# Side-chain swaps in a minibinder against an actinomycete nucleotidyltransferase family protein

A tryptophan on a short helical stretch is the landmark of this site on the target, a nucleotidyltransferase family protein from Actinomycetes. Facing it is a 90-residue helical minibinder. All structures and binding effects described here are computed, and none is measured.

Target sequence: MDGTDAATLLRAERIPAEAARLVGSAAEQSLLLRITGSVAVHLHCPRHNALMRALGRRPFYDIDFWGRDRDHQRIDTFFLTQGYLADPAARGLREWGIKRQIFAHPETGIKIDVFMDTLVMAHSIKFADRLELADPCISLADLLLSKLQIHEMTANDLIDLTVLLGEHRIGLQSAGQIDLNRIRDVLCDDWGFWYSADLNLALLHDSVQRHGVDPVLAARVRTQIETLRAHLAEAPKSRRWKMRAKVGTRKRWYQQVDEVS

Starting binder sequence: MSEEDKKFEEKKEELLEILDELMDIKKKYGKKLPQGFHYVVKFLYQLFFTMIKTKNRGKSVKELNEIAQKEMEDFLKELKKRQKRREKRR

Modelled complex:
């Protein structure tokens, strides 16, 4: 079924639209949700959506949100009013300290994942106080961090990083840029995360040309990576970072995240 | 009570007992537990949901979802109730 699957193309366009609709509908009730993940890359990078499709970016199947844990009951009620049904197993895990809610729409098949206060994956990103920095998605800096924390990046993740770094400049200006201050605050306080991010930046640097990415875009992305890596290497590190760095890779530096569902 | 209903209630009780013990283990060890501990718990909840689906095969998707939500809610309430009794005995 090469490139003729109209249902796949409609799903690729419908899912970002549904994500934005859900953020807007939640806001009508003063309920704060923000889009993250690959849908957020799509929405933050409108100039490169056609390129992402040309590079073979797989269609979206899920929508990922960040939300506040204090809103967890309101979030449950909200998604039920939107036609989504809660995952019973995910509901049970809350008693065990797992602050992640999962929903599925029985008619459309769209799966919803809501992370509360902290993204806990290969590395952790605390975000409870950062949800108002951008709309309808999380901030560019937090989106970059969410990709850089991945332990084993997929082809889709590499495409997402390429367009994110190709469309948006890293800098110290808060408006319209990937905020370097946020990236330094997180990575220079967490050696394991810093190390994973550096590996992922190096992997992208070496691979960006391989998939038919336009040479101008590839050069821009490589320059942004080189700049970011230099900043992270030279920036002051916290005491916690320095102590952990002494152990290095002799101990596992990332959290093991097993497959769910 | 049918044999199927009796078997369901026996397995439900077994799961409640196991989860109740796992909650005590989590309280005792806290942060020292390996990160994979909660996937065991998730598996047990998914097993209970599968039991509910099997018992209610042939019902509409809407009916099954209503039953599963109620059954899971009652299950979690009972687990919480058992945990409160354990805390009083300490």
């Amino acid at each position: 079924m090469d490139g003729t699957d109209a249902a796949t193309l409609l799903r690729a366009e419908r899912i970002p639209a549904e994500a934005a609709r859900l953020v807007g509908s939640a806001a009508e009730q003063s309920l704060l949700l923000r889009i993250t993940g690959s849908v957020a890359v799509h929405l933050h990078c409108p100039r490169h959506n056609a390129l992402m499709r040309a590079l073979g970016r797989r269609p979206f199947y899920d929508i990922d949100f960040w939300g506040r844990d204090r809103d967890h009951q309101r979030i449950d009620t909200f998604f039920l009013t939107q036609g989504y049904l809660a995952d019973p197993a995910a509901r049970g895990l809350r008693e065990w300290g797992i602050k992640r809610q999962i929903f599925a729409h029985p008619e459309t098949g769209i799966k919803i994942d809501v992370f509360m206060d902290t993204l806990v994956m290969a590395h952790s990103i605390k975000f409870a106080d950062r949800l108002e920095l951008a709309d309808p998605c999380i901030s560019l800096a937090d989106l970059l961090l969410s990709k850089l924390q991945i332990h084993e990046m997929t082809a889709n993740d590499l495409i997402d990083l390429t367009v994110l770094l190709g469309e948006h400049r890293i800098g110290l200006q808060s408006a319209g840029q990937i905020d370097l201050n946020r990236i330094r605050d997180v990575l220079c306080d967490d050696w394991g995360f810093w190390y994973s991010a550096d590996l992922n930046l190096a992997l992208l640097h070496d691979s960006v040309q391989r998939h038919g990415v336009d040479p101008v875009l590839a050069a821009r992305v490589r320059t942004q990576i080189e700049t970011l890596r230099a900043h992270l290497a030279e920036a002051p590190k916290s005491r916690r970072w320095k102590m952990r760095a002494k152990v290095g890779t002799r101990k596992r530096w990332y959290q093991q995240v097993d497959e769910v569902s | 009570m049918s044999e199927e209903d009796k078997k369901f209630e026996e397995k439900k009780e077994e799961l409640l007992e196991i989860l109740d013990e796992l909650m005590d283990i989590k309280k005792k060890y806290g942060k020292k537990l390996p990160q994979g501990f909660h996937y065991v718990v998730k598996f047990l909840y998914q097993l209970f949901f599968t039991m509910i689906k099997t018992k209610n095969r042939g019902k509409s998707v809407k009916e099954l979802n209503e039953i599963a939500q109620k059954e899971m809610e009652d299950f979690l309430k009972e687990l919480k109730k058992r945990q409160k009794r354990r805390e009083k005995r300490r």

At the start, target Trp96 is surrounded by binder Leu19, Leu22, Met23 and Lys26 from helix 1 and Phe37, Val41 and Tyr45 from helix 2. Binder helix 3 runs along target Leu85, Pro88, Gly92 and Glu95. Each step alters the template, meaning the best design so far, and all swaps are in the binder.

## Leu22Phe

Leu22, in helix 1, rests against target Trp96. Following Leu22Phe, the target is predicted to be bound about as well as by the template.

Phenylalanine meets the same tryptophan, while binder Gln46 loses contact with target Ala89. Either hydrophobic side chain seems adequate, and Leu22 stays.

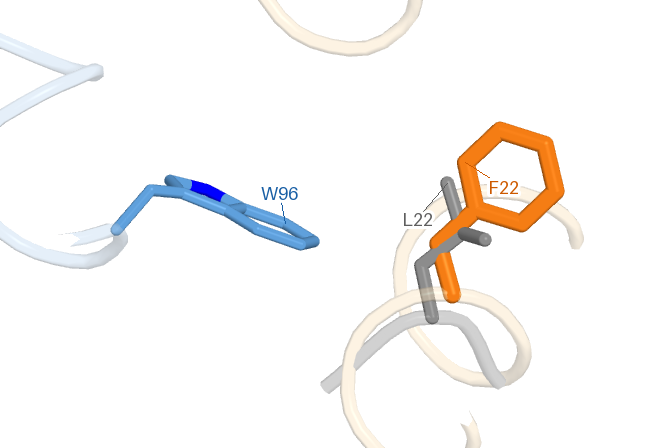
Leu22Phe beside target Trp96, with the old side chain in gray, the new one in orange and target residues in blue. Here and below, any dashes link polar atoms that lie close in one sampled model; the discussion ignores those that don't recur across predictions.

## Lys62Arg

Lys62, in helix 3, has no lasting contact with the target. With Lys62Arg, the binder is expected to bind far more tightly.

Arginine lies against target Leu85 and Pro106, hydrogen-bonds to the Gly83 backbone and forms a salt bridge with Glu107. Binder Asn65 also gains a hydrogen bond to the target Ala86 backbone. These loop contacts plausibly supply anchoring that the interface lacks at this stage. The variant becomes the template.

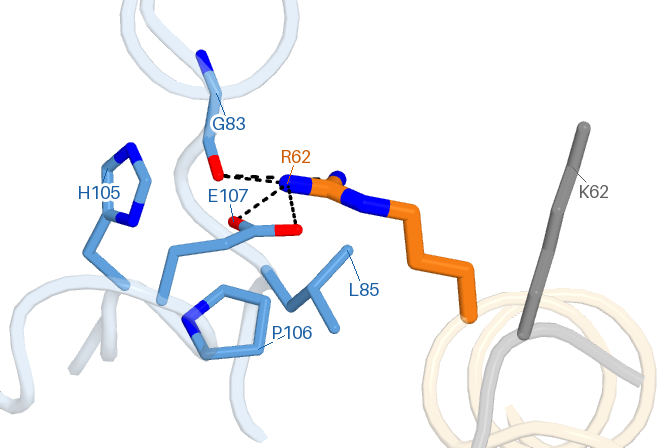
Lys62Arg with target Gly83, Leu85, Pro106 and Glu107.

## Tyr45Val + Arg62Leu

Tyr45, in helix 2, touches target Gly92 and Leu93 and hydrogen-bonds to Trp96 and the Gly92 backbone; binder Arg62 holds the loop contacts just described. Built from the template, the double variant is the weaker predicted binder.

Val45 touches target Ala89 and Leu93, and Leu62 reaches only target Leu85. Losing the polar bonds at both positions is a likely cause, although the two swaps are not separated. Neither is kept.

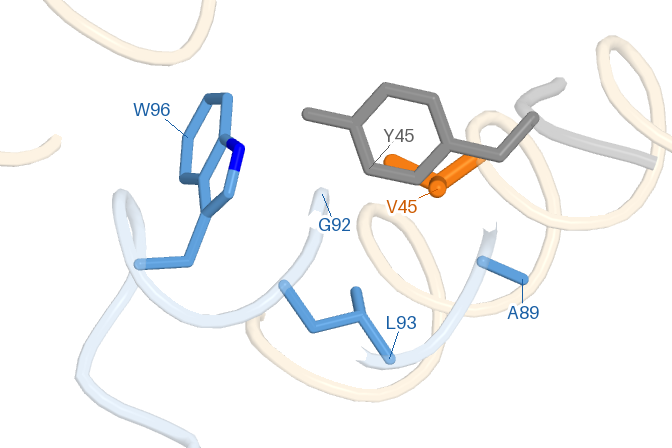
Tyr45Val with target Ala89, Gly92, Leu93 and Trp96.

## His38Tyr

His38, in helix 2, contacts target Ile98 and Val260 and hydrogen-bonds to Asp258. In the predictions, His38Tyr appears roughly neutral.

Tyrosine lies against target Trp96 and Ile98 without the Asp258 bond, and binder Tyr45 loses its bond to target Gly92. New packing may offset the lost hydrogen bonds. The template is unchanged.

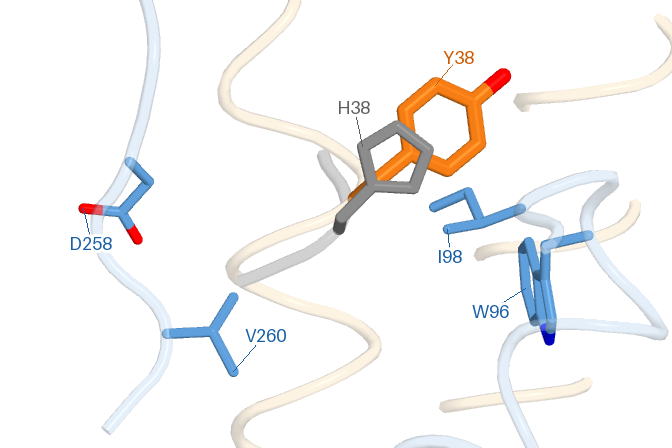
His38Tyr with target Trp96, Ile98, Asp258 and Val260.

## Phe49Val

Phe49, in helix 2, sits against target Pro88 and Ala89. Judged against the template, the Phe49Val variant's modelled hold is firmer.

Valine keeps only the Pro88 contact. Elsewhere, binder Tyr39 gains target Asp258, while binder Leu19 leaves target Trp96 and binder Tyr45 loses its bond to target Gly92. A smaller side chain may fit better beside the rigid proline, but the contacts alone do not explain the gain. Val49 is carried forward.

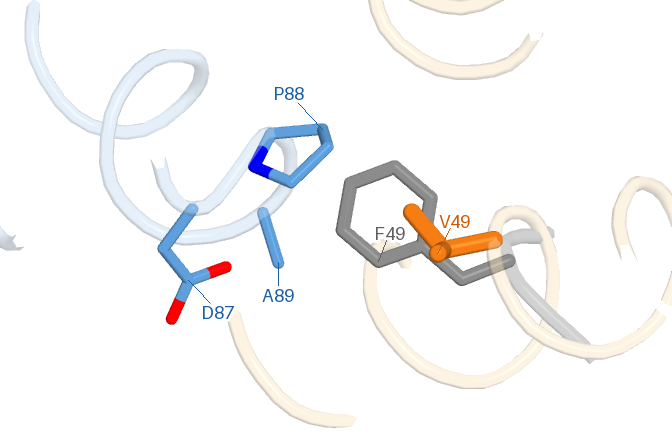
Phe49Val with target Asp87, Pro88 and Ala89.

## Phe37Arg

Phe37, in helix 2, flanks target Trp96. After Phe37Arg, the target is expected to be bound about as well as by the template.

Arginine only grazes the tryptophan, while binder Met72 and Leu76 pick up target Arg91. The phenyl ring may be dispensable, or the new contacts may compensate. Phe37 stays.

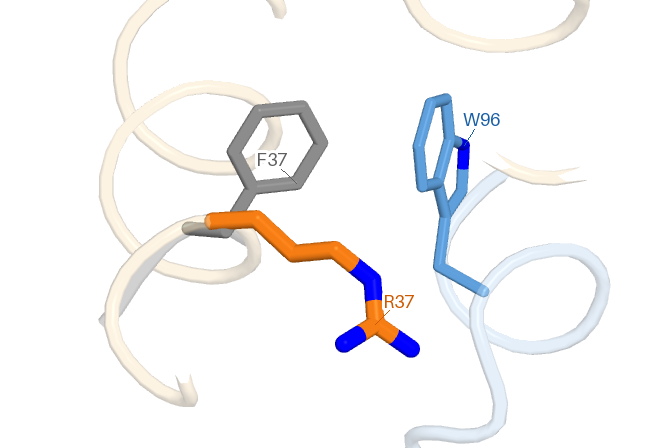
Phe37Arg beside target Trp96.

## Leu22Lys + Leu76Phe

Leu22 contacts target Trp96, and Leu76, in helix 3, covers target Gly92. Following both swaps, the binder is predicted to bind far less tightly.

No reliable bound arrangement emerges, so the new contacts are unknown. Lysine may bring charge into the hydrophobic cluster around the tryptophan, or phenylalanine may crowd the target helix at its glycine. Both leucines are retained.

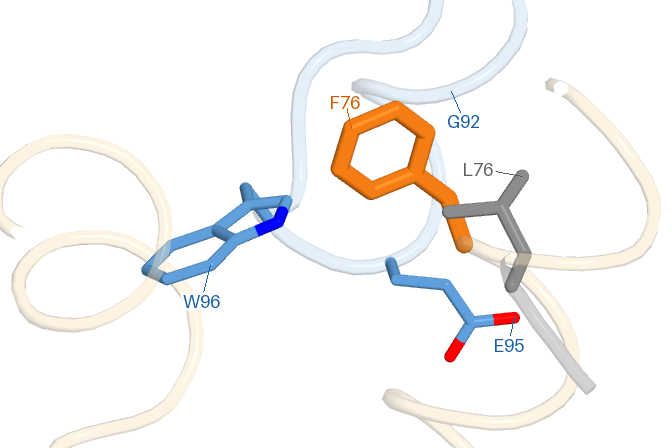
Leu76Phe, overlaid on the earlier design's pose, with target Gly92, Glu95 and Trp96.

## Val41Gln

Val41, in helix 2, touches target Leu93 and Trp96. The Val41Gln variant, made from the template, is computed to be the weaker binder.

Glutamine contacts and hydrogen-bonds to Trp96 but gives up Leu93. Binder Leu22 and Tyr45 both lose their contacts with the tryptophan, including the Tyr45 hydrogen bond. The longer, polar side chain probably disturbs more than it adds, and Val41 stays.

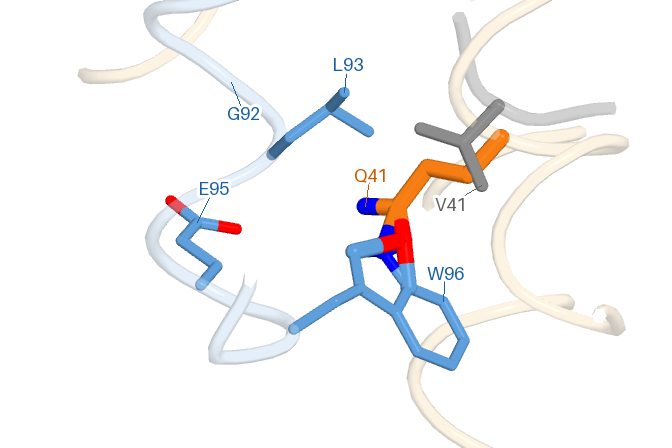
Val41Gln with target Gly92, Leu93, Glu95 and Trp96.

## Lys80Arg

Lys80, in helix 3, forms a salt bridge with target Glu95. As modelled, Lys80Arg appears to make little difference.

Arginine preserves the bridge, which suggests that either positive side chain serves. A few contacts gained elsewhere bring no clear benefit, and Lys80 remains.

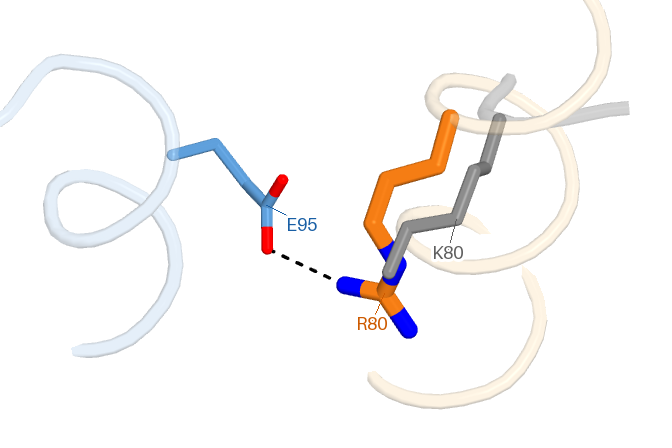
Lys80Arg beside target Glu95.

## His38Tyr + Lys42Tyr

In the template's helix 2, His38 touches target Ile98 and Lys42 touches target Leu93. Compared with the template, the double variant has a firmer predicted hold.

Tyr38 meets target Trp96 and Ile98. Tyr42 spreads over target Asp87, Ala89, Ala90 and Leu93 and hydrogen-bonds to Asp87, so its ring and hydroxyl seem suited to a nonpolar patch with an acidic edge. His38Tyr alone is neutral on an earlier template, which points toward Tyr42, but Lys42Tyr is never tested alone and the gain belongs to the pair. Both enter the template.

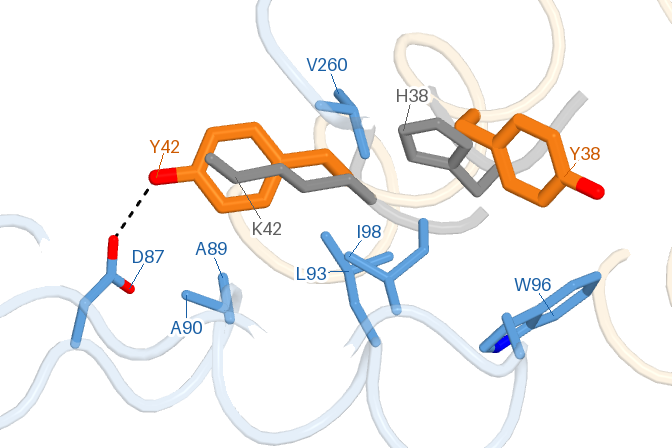
His38Tyr + Lys42Tyr with target Asp87, Ala89, Ala90, Leu93, Trp96 and Ile98.

## Arg62Glu + Gln69Asn

Arg62 engages target Gly83, Leu85, Pro106 and Glu107. Binder Gln69, also in helix 3, touches target Pro88 and hydrogen-bonds to Arg91 and the Ala86 backbone. Following these swaps, the target is predicted to be bound about as well as by the template.

Asn69 keeps both hydrogen bonds, as befits another amide, while Glu62 merely brushes target Leu85 and Pro106. The contacts do not explain why losing the salt bridge costs so little. Neither swap is adopted.

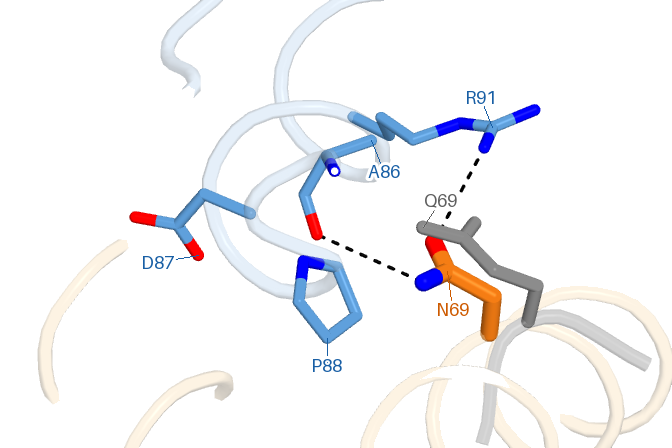
Gln69Asn with target Ala86, Asp87, Pro88 and Arg91.

## Arg62Ser

This step replaces only Arg62, which links the target loops at Gly83 and Glu107. With Arg62Ser, the binder is expected to bind about as tightly as the template.

Serine makes just a glancing contact with target Leu85. Given arginine's large earlier benefit, one possibility is that the swaps since adopted in helix 2 make its anchoring redundant. The template keeps Arg62.

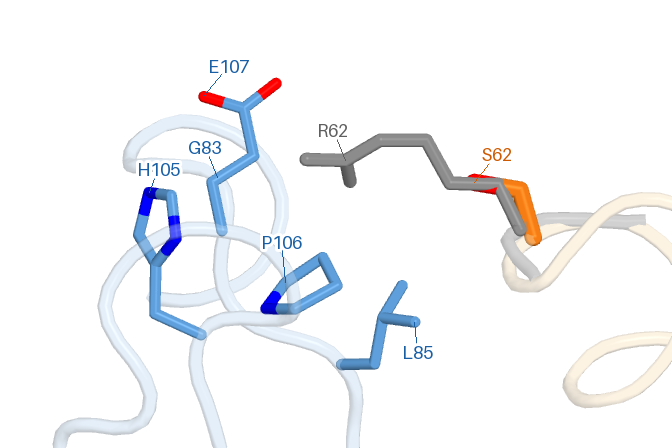
Arg62Ser with target Gly83, Leu85, Pro106 and Glu107.

## Arg62Phe + Asn65Met

Arg62 holds the same loops, and Asn65, one turn along helix 3, touches target Leu85 and hydrogen-bonds to the Ala86 backbone. Derived from the template, this variant is by far the weaker predicted binder.

It cannot be placed on the target with confidence. Since position 62 accepts glutamate and serine on this template, suspicion falls on methionine, which cannot reproduce the amide's backbone bond. Phenylalanine or the combination could also be responsible. Both swaps are dropped.

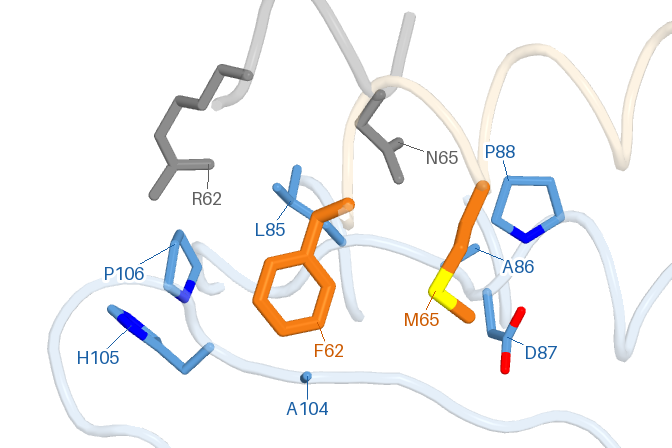
Arg62Phe + Asn65Met, overlaid on the earlier design's pose, with target Leu85, Ala86, His105 and Pro106.

## Arg62Tyr

Arg62, bonded to target Gly83 and Glu107 and resting on Leu85 and Pro106, is replaced alone. By prediction, Arg62Tyr appears to be neutral.

Tyrosine retains the packing and hydrogen-bonds to target Glu107. An aromatic ring thus seems to fit here, which adds to the suspicion of Met65 in the previous step. Arg62 stays.

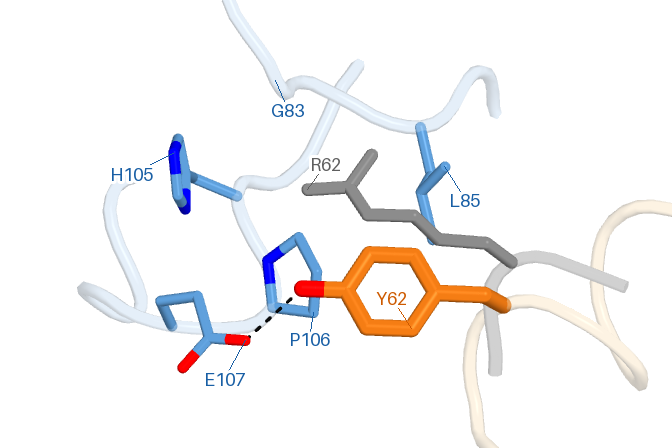
Arg62Tyr with target Gly83, Leu85, Pro106 and Glu107.

## His38Tyr + Lys42Tyr + Phe49Val + Lys62Arg

The best design overall carries these four swaps. It is predicted to bind far better than the start, with a confidently modelled interface.

Final binder sequence: MSEEDKKFEEKKEELLEILDELMDIKKKYGKKLPQGFYYVVYFLYQLFVTMIKTKNRGKSVRELNEIAQKEMEDFLKELKKRQKRREKRR

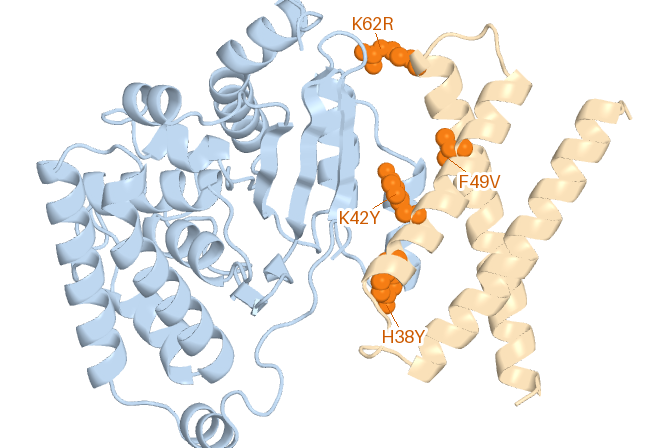
The final complex, with the target in pale blue, the binder in pale orange and side chains that differ from the start as orange spheres.

The predictions favor a largely hydrophobic enclosure for target Trp96 and Leu93, including binder Leu22, a compact Val41 and a hydrogen-bonding Tyr45. They also favor tyrosines together at binder positions 38 and 42, and valine over phenylalanine at 49, facing target Pro88.

Along helix 3, the favored design offers amides at 65 and 69 to the target Ala86 backbone, leucine at 76 to target Gly92, and a positive charge at 80 to target Glu95. Arginine at 62 helps greatly in the starting context, although the position is permissive in the final one. The predictions argue against glutamine at 41 and against three pairs whose members are not isolated: Tyr45Val + Arg62Leu and, more strongly, Leu22Lys + Leu76Phe and Arg62Phe + Asn65Met.